Target, an RNA-binding protein from Bacteroidales (possibly a single domain of it): MRRKNTEQIGDIIMQFLRSEGLETPLNQYRLIEAWKDVLGQDIGKYTGEMFIKNQTLHVQIKSSVLKQDLMMSRSNIIKRLNEYVKANVITEIIFH
Starting binder, an antibody Fv given as VH then VL: VH: DVQLQQSGAELVRPGASVKLSCKASGYNFAKQYLHWVKQTPVHGLEWIGAIYPNVDLNAYSQKFKGKATKTADKSSSTAYMELRSLTSEDSAVYYCTIETDDTHALEYWGQGTLVTVSS VL: DIVMTQSPKSMSMSVGERVTLSCKASENVKKWLSWYQQKPEQSPKLLIYGISNRLTGVPDRFTGSGSATDFTLTLSSVQAEDLADYYCGQDSDVPFTFGAGTKLELK

Co-folded model of the target and the binder:
Amino acid sequence: MRRKNTEQIGDIIMQFLRSEGLETPLNQYRLIEAWKDVLGQDIGKYTGEMFIKNQTLHVQIKSSVLKQDLMMSRSNIIKRLNEYVKANVITEIIFH
Amino acid sequence: DVQLQQSGAELVRPGASVKLSCKASGYNFAKQYLHWVKQTPVHGLEWIGAIYPNVDLNAYSQKFKGKATKTADKSSSTAYMELRSLTSEDSAVYYCTIETDDTHALEYWGQGTLVTVSS
Amino acid sequence: DIVMTQSPKSMSMSVGERVTLSCKASENVKKWLSWYQQKPEQSPKLLIYGISNRLTGVPDRFTGSGSATDFTLTLSSVQAEDLADYYCGQDSDVPFTFGAGTKLELK
Repeated sequence: MRRKNTEQIGDIIMQFLRSEGLETPLNQYRLIEAWKDVLGQDIGKYTGEMFIKNQTLHVQIKSSVLKQDLMMSRSNIIKRLNEYVKANVITEIIFH
Repeated sequence: DVQLQQSGAELVRPGASVKLSCKASGYNFAKQYLHWVKQTPVHGLEWIGAIYPNVDLNAYSQKFKGKATKTADKSSSTAYMELRSLTSEDSAVYYCTIETDDTHALEYWGQGTLVTVSS
Repeated sequence: DIVMTQSPKSMSMSVGERVTLSCKASENVKKWLSWYQQKPEQSPKLLIYGISNRLTGVPDRFTGSGSATDFTLTLSSVQAEDLADYYCGQDSDVPFTFGAGTKLELK
């Protein structure tokens, strides 16, 4: 039985989310990758540091105007991020 | 082949509302930013806002908050913009345009919709 | 809001002449500077993105340059089909903003 590439990526992301805070540069790369998939590559212009703590995604947003618009979409962003990782591991987002 | 087909010209009275459409094809509608731009001789090109359908993200220029409401229908790959409480200042050509990952710029443009508000 | 200032407002040129259009931003826009061409009765068309990258199909007589707040679009040899309005635009910050444009006319 061989895993599909999609299932293998999902398993890797699940390990990352469960391990929380280990190997920070690798965790940031995986978070940024998921974030850009959900919000499009252009969001990277405005995205600073990201991390997960206590099932809460913390994201620095470099534009105060965009930050307010993103807050209005939090529920949809959480939904799409959890779909990306194929689990309900993020329950809240805080924008800084 | 990316294409943006906008709805036809509108002649409307002051105080009315109008809903413009932009039907998209040739790309993943849910995962590209679609923008609206107003053009007048007096003010030139003005960015109204953007929508990102994948998470229903709606960004507005502060000037157009309360004037414009943007929505998107993923099933028909169609973006909409409603303009309310129309005045002569709203007479313009309105464009939808796509920001792409390759350029990070407004690469594909619709043909524009002329809105004329006359008393 | 980032203010984009273009100069000149218009110019008249003969075919074959070199033309330089100026665009200044009120703040550092990094590489998020683009140039658009709009011919009469047409939609804007992207010419240059990321300061200096020509979109596929744009003639190499169009050259974008500059950095931070000062940018130029140069046409090395103006052709008849280059009659248009030219706009710079920034997408470094929200809201996106455009210059007032430069009208290029041929004699």

The site lay mostly on target helices. It offered a greasy patch (V38, L39, V65, L66, L70, I77) ringed by charge: acidic D37, D42 and D69, basic K45 and R80. In the starting design, H:K31 formed a salt bridge with D37, H:E99 and L:D91 did so with K45, and H:Y33, H:Y52 and CDR-H2 lay along V38 to G40 and the helix carrying N76 to R80. H: and L: mark binder chains; unprefixed residues are the target's. Numbering is sequential along each chain, not an antibody scheme. The structures and binding outcomes described here all came from a prediction model; none was measured.

The first variant was H:A59K, in CDR-H2, where the small alanine only grazed D69. H:A59K vs. the incumbent: predicted weaker. The incumbent stayed. No reliable placement emerged for the lysine, so the contacts did not explain the loss, even though a positive charge near D69 looks reasonable on paper.

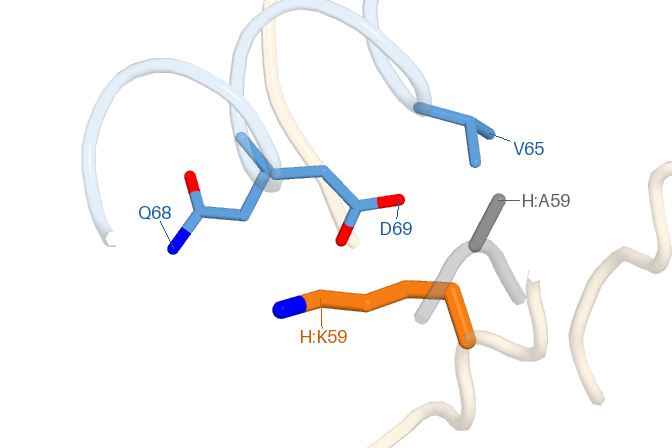
Close-up of H:A59K, with the old side chain in gray, the new one in orange and target residues V65, Q68 and D69 in blue. Dashes in these pictures mark polar contacts in a single prediction; some don't hold up in repeat predictions, and the text doesn't count them.

Next came H:V55R/H:D56S/H:N58H, all in CDR-H2. V55 packed on N76, I77 and R80 and made a backbone H-bond to N76; D56 made a backbone H-bond to S73; N58 lightly met D69. In our computational screen, the triple variant was predicted to weaken binding, and it was not kept. The new side chains had no dependable pose. One plausible factor was arginine's positive charge near R80, but the three mutations were never separated.

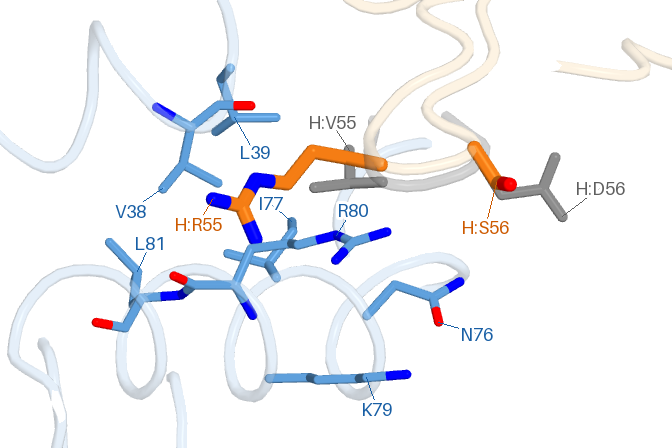
H:V55R and H:D56S laid onto the earlier design's pose, near target residues V38, L39, N76, I77, K79, R80 and L81.

H:K31L/H:Y52F changed CDR-H1 and CDR-H2 together. K31 held the salt bridge with D37, while Y52 packed on L39 and G40 and its side chain H-bonded to the backbone of G40. What was modeled here appeared to impair binding to the target severely, so the incumbent stood. Neither new residue could be placed with confidence. Leucine cannot pair with D37's charge and phenylalanine lacks tyrosine's hydroxyl, so lost polar contacts may have contributed.

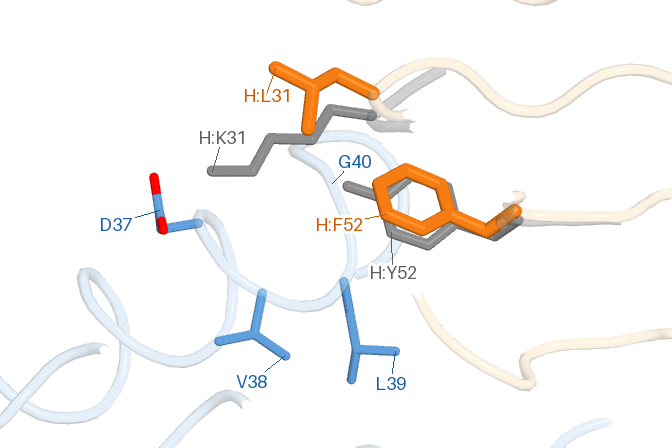
H:K31L and H:Y52F laid onto the earlier design's pose, near target residues D37, V38, L39 and G40.

H:N54Y was a single mutation in CDR-H2. The asparagine side chain H-bonded to the backbone of V38, and its own backbone H-bonded to R80. H:N54Y, compared with the incumbent, was predicted to enhance affinity for the target, and it was carried forward. Y54 packed on V38 and R80 and kept the backbone H-bond to R80. Nearby, Y33 packed on L39, Y52 H-bonded to the backbone of V38, and A59 packed on D69. The larger aromatic surface probably suited this spot better than a small polar group.

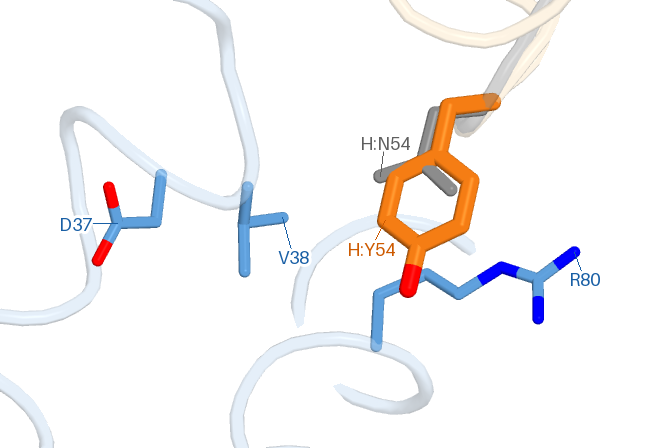
Close-up of H:N54Y with target residues D37, V38 and R80.

L:F96M, in CDR-L3, replaced a phenylalanine that lightly touched Y46. L:F96M, when placed in the incumbent, was predicted to shift binding unfavorably, and it was dropped. M96 made no lasting target contact. L:D91 H-bonded to K45 and Y46 but also came close to D42, a like charge, and H:H104 no longer packed on K45. Losing the aromatic ring beside Y46 may have been part of the cost.

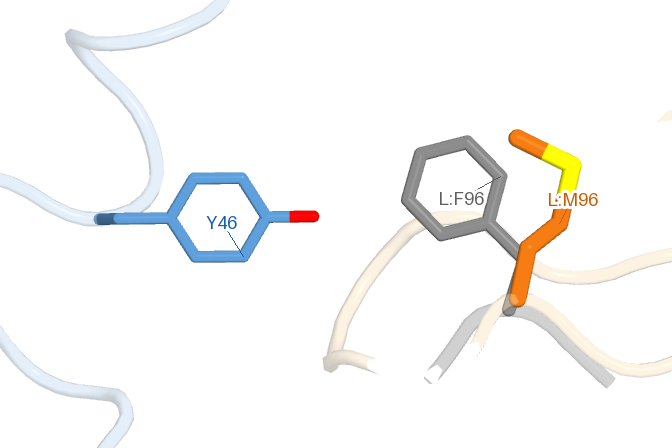
Close-up of L:F96M with target residue Y46.

H:V55I/H:L57F enlarged two greasy CDR-H2 residues. V55 packed on N76, I77 and R80 with a backbone H-bond to N76; L57 packed on D69 and L70. H:V55I/H:L57F vs. the incumbent: predicted equivalent, so the incumbent was retained. I55 kept its H-bond and packed on V38, L39 and R80; F57 added L39 and L66, and H:K65 gained a salt bridge with D69. Against that, Y54 lost its backbone H-bond to R80, and D56 lost H-bonds to S73 and N76. The gains and losses may have offset each other.

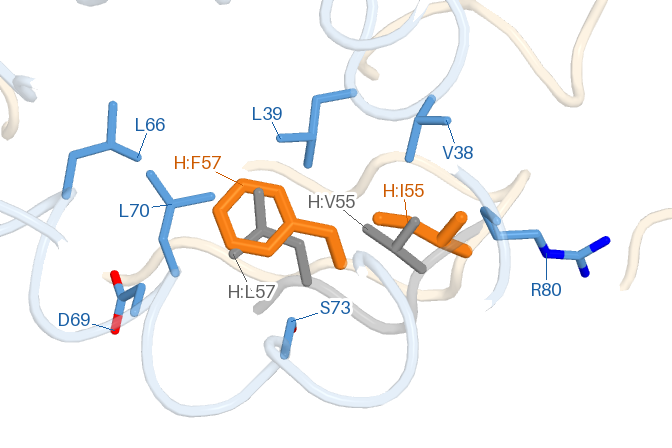
Close-up of H:V55I and H:L57F with target residues V38, L39, L66, D69, L70, S73 and R80.

H:Q32R/L:D91T paired CDR-H1 with CDR-L3. Q32 had no steady target contact; D91 held a salt bridge with K45 and a backbone H-bond to Y46. In our computational screen, the pair was predicted to strengthen binding, and both mutations were carried forward. R32 still had no steady contact, and T91 kept only a backbone H-bond to K45. H:Y33 moved its packing from L39 to D42, while H:H104 and L:V94 lost contacts with K45 and Y46. The contacts did not explain the gain, and it could not be assigned to either mutation.

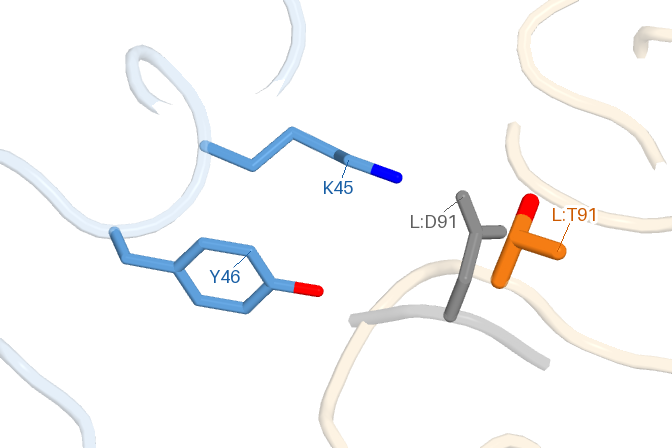
Close-up of L:D91T with target residues K45 and Y46.

H:R32K/H:Y33W/H:Y54N followed. R32 had no steady contact, Y33 H-bonded to the backbone of L39 and packed on D42, and Y54 packed on V38 and R80 with a backbone H-bond to R80. What was modeled in this case appeared to impair binding by a large margin, and the incumbent was unchanged. None of the three new residues had a trustworthy pose. Giving up the aromatic surface of Y54 was a likely contributor, though the other two changes were not ruled out.

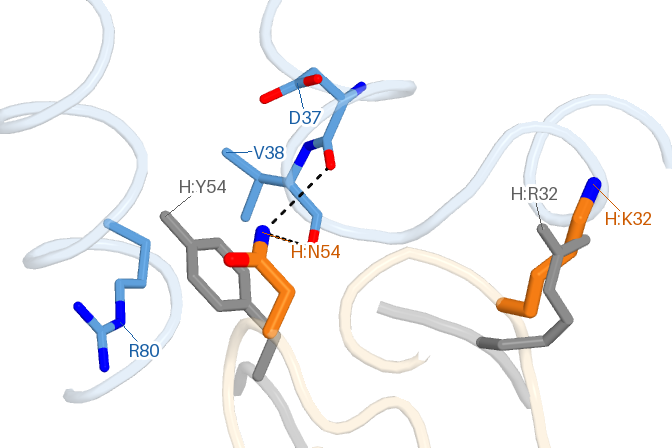
Close-up of H:Y54N and H:R32K with target residues D37, V38 and R80.

H:D101S/H:A105G/L:V94I changed CDR-H3 twice and CDR-L3 once. D101 packed on Q41 but sat close to the like charge of D42; A105 made no steady contact; V94 brushed Y46 and S63. The triple variant, compared with the incumbent, was predicted to enhance affinity for the target, and all three mutations were carried forward. S101 only skimmed Q41 and D42, G105 stayed out of contact, and I94 packed on V65 and L66. Less repulsion at D42 and more greasy contact from I94 both fit the result, but neither was isolated.

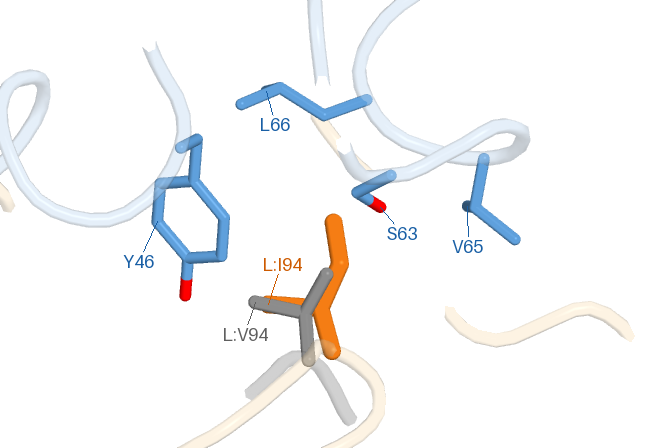
Close-up of L:V94I with target residues Y46, S63, V65 and L66.

H:L57V/L:I94L/L:F96Y altered three contact residues: L57 packed on D69 and L70, I94 on V65 and L66, and F96 lightly touched K45 and Y46. When placed in the incumbent, the three were predicted to shift binding strongly in the unfavorable direction, and they were rejected. V57 kept only L70, and L94 traded L66 for Y46. Y96 gained H-bonds to K45 and Y46, but H:K31 lost its salt bridge with D37 and H:V55 lost its contacts with N76. The shorter V57 may have filled the greasy patch less well.

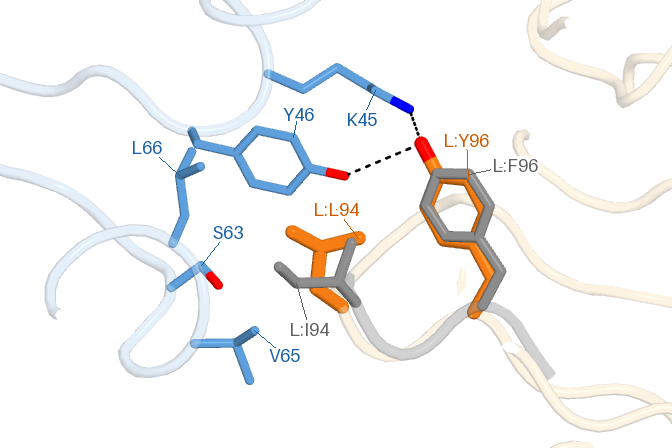
Close-up of L:I94L and L:F96Y with target residues K45, Y46, S63, V65 and L66.

H:Y33W/L:W32Y swapped aromatics in CDR-H1 and CDR-L1. Y33 H-bonded to the backbone of L39 and packed on L39 and D42; W32 packed on K45. H:Y33W/L:W32Y vs. the incumbent: predicted weaker, and not kept. W33 retained the H-bond but lost its packing, while Y32 still packed on K45. The K31–D37 salt bridge also disappeared, as did V55's packing on N76 and I77. The bulkier tryptophan may have fitted poorly here.

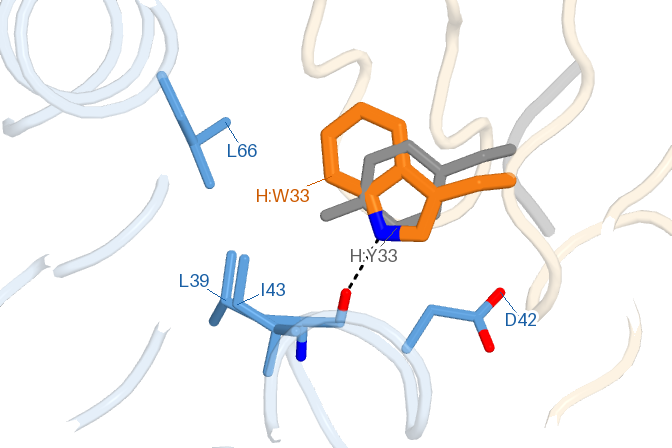
Close-up of H:Y33W, from the variant that also carried L:W32Y, with target residues L39, D42, I43 and L66.

H:Y33W was then tested alone, against the same Y33 contacts with L39 and D42. In our computational screen, it was predicted to weaken binding, and the incumbent stayed. Again W33 kept the H-bond to L39 without the packing, and the K31–D37 salt bridge was lost, along with Y54's packing on R80 and V55's on N76. In this background, then, the tryptophan was unfavorable by itself, plausibly because of its size.

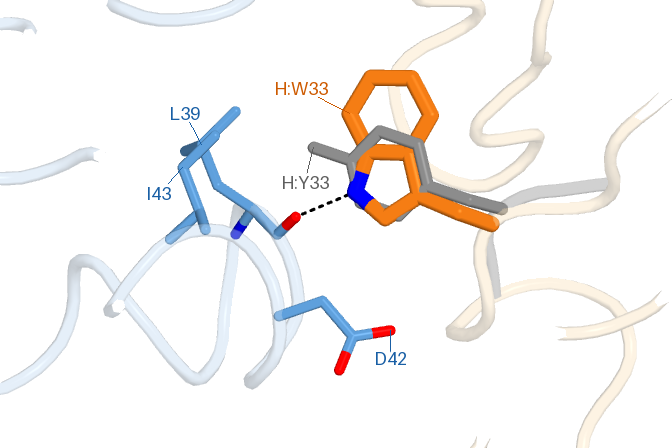
Close-up of H:Y33W alone with target residues L39, D42 and I43.

H:A30T/H:Y33W/L:W32Y added a CDR-H1 change at A30, which had no steady contact, to Y33 and W32 with their contacts as before. What was modeled here appeared to impair binding to the target, so nothing was adopted. T30 found no steady contact, W33 again only H-bonded to L39, and Y32 packed on K45. The salt bridge with D37 was missing once more, as was V55's packing on N76 and I77. A small polar residue at 30 did not offset the apparent misfit at 33.

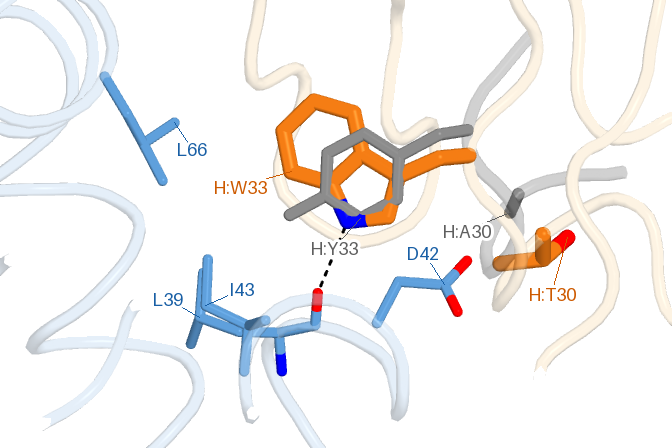
Close-up of H:Y33W and H:A30T with target residues L39, D42, I43 and L66.

H:A30T/H:Y33W/H:Y52A kept L:W32 and changed Y52 instead. Y52 packed on V38, L39 and G40, and its side chain H-bonded to the backbones of V38 and G40; A30 and Y33 were as before. The variant, compared with the incumbent, was predicted to enhance affinity for the target, and all three mutations were carried forward. W33 now packed on D42, I43, Y46 and L66, keeping its H-bond to L39 and adding a backbone H-bond to D42. A52 and T30 made only slight contacts. K31 kept D37 and gained a backbone H-bond with Q41. The small A52 probably left room for W33.

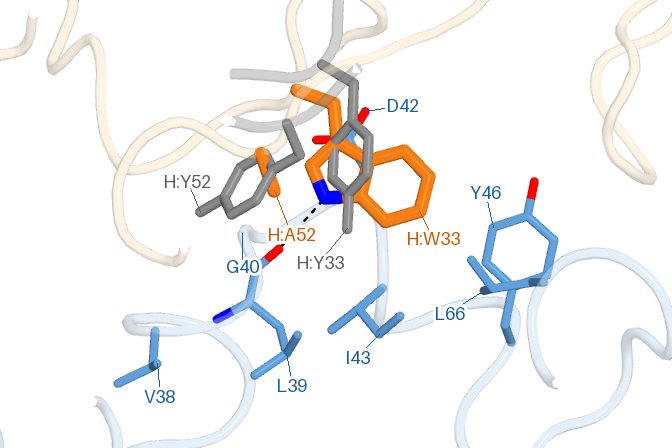
Close-up of H:Y33W and H:Y52A with target residues V38, L39, G40, D42, I43, Y46 and L66.

H:K31T/L:S92R removed the lysine that bridged to D37 and H-bonded through its backbone to Q41, and replaced a serine that lightly touched Y46. When placed in the incumbent, the pair was predicted to leave binding where it was, and it was not adopted. T31 kept the backbone H-bond but not the salt bridge; R92 skimmed K45 and Y46. The lost charge pair may matter little here, unless R92 compensated.

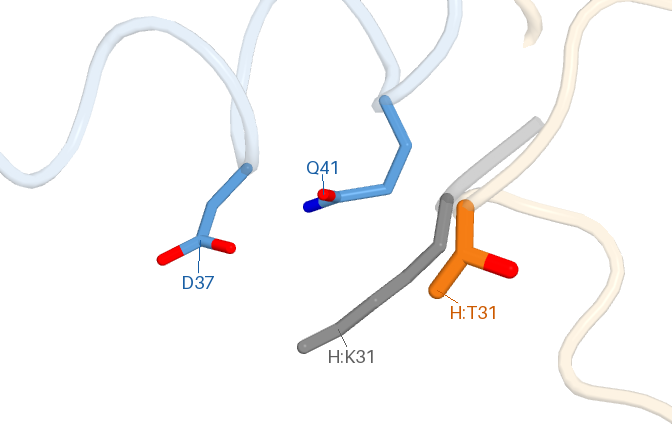
Close-up of H:K31T with target residues D37 and Q41.

The best design overall was therefore the one carrying H:A30T/H:Q32R/H:Y33W/H:Y52A/H:N54Y/H:D101S/H:A105G and L:D91T/L:V94I, predicted to bind far more strongly than the start: VH: DVQLQQSGAELVRPGASVKLSCKASGYNFTKRWLHWVKQTPVHGLEWIGAIAPYVDLNAYSQKFKGKATKTADKSSSTAYMELRSLTSEDSAVYYCTIETSDTHGLEYWGQGTLVTVSS VL: DIVMTQSPKSMSMSVGERVTLSCKASENVKKWLSWYQQKPEQSPKLLIYGISNRLTGVPDRFTGSGSATDFTLTLSSVQAEDLADYYCGQTSDIPFTFGAGTKLELK

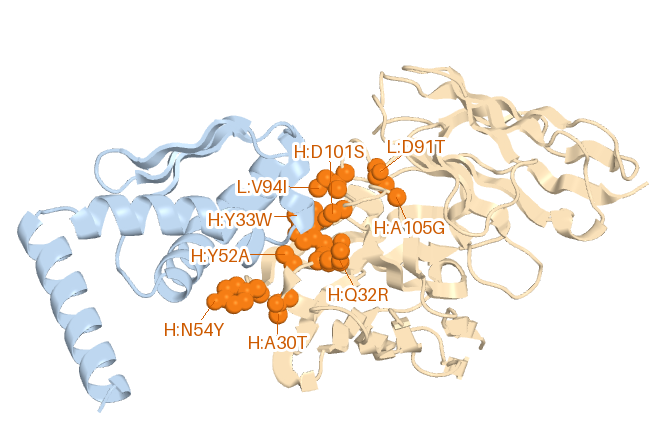
The whole final complex, target in pale blue and binder in pale orange, with side chains that differ from the start as orange spheres.

For this target, the predictions favored a large aromatic at H:54, against V38 and R80; tyrosine improved on asparagine by itself. They favored tryptophan at H:33, reaching I43, Y46 and L66, only when H:52 was alanine; with Y52 in place, tyrosine was the better choice at 33. H:55 and H:57 appeared to need greasy side chains: isoleucine and phenylalanine together were tolerated, whereas arginine at 55 and valine at 57 appeared only in losing combinations. L:96 favored phenylalanine over methionine, and tyrosine there came only within a heavily weakened group. Isoleucine at L:94 suited V65 and L66, though its benefit was never isolated.

Among charges, H:E99 kept its salt bridge with K45 in the final model, while extra acids near D42 looked unnecessary: H:D101 and L:D91 were both replaced in improved combinations. H:K31 paired with D37, but its loss was tolerated alongside L:S92R. The predictions advised against lysine at H:59, and against enlarging H:33 without making room at H:52.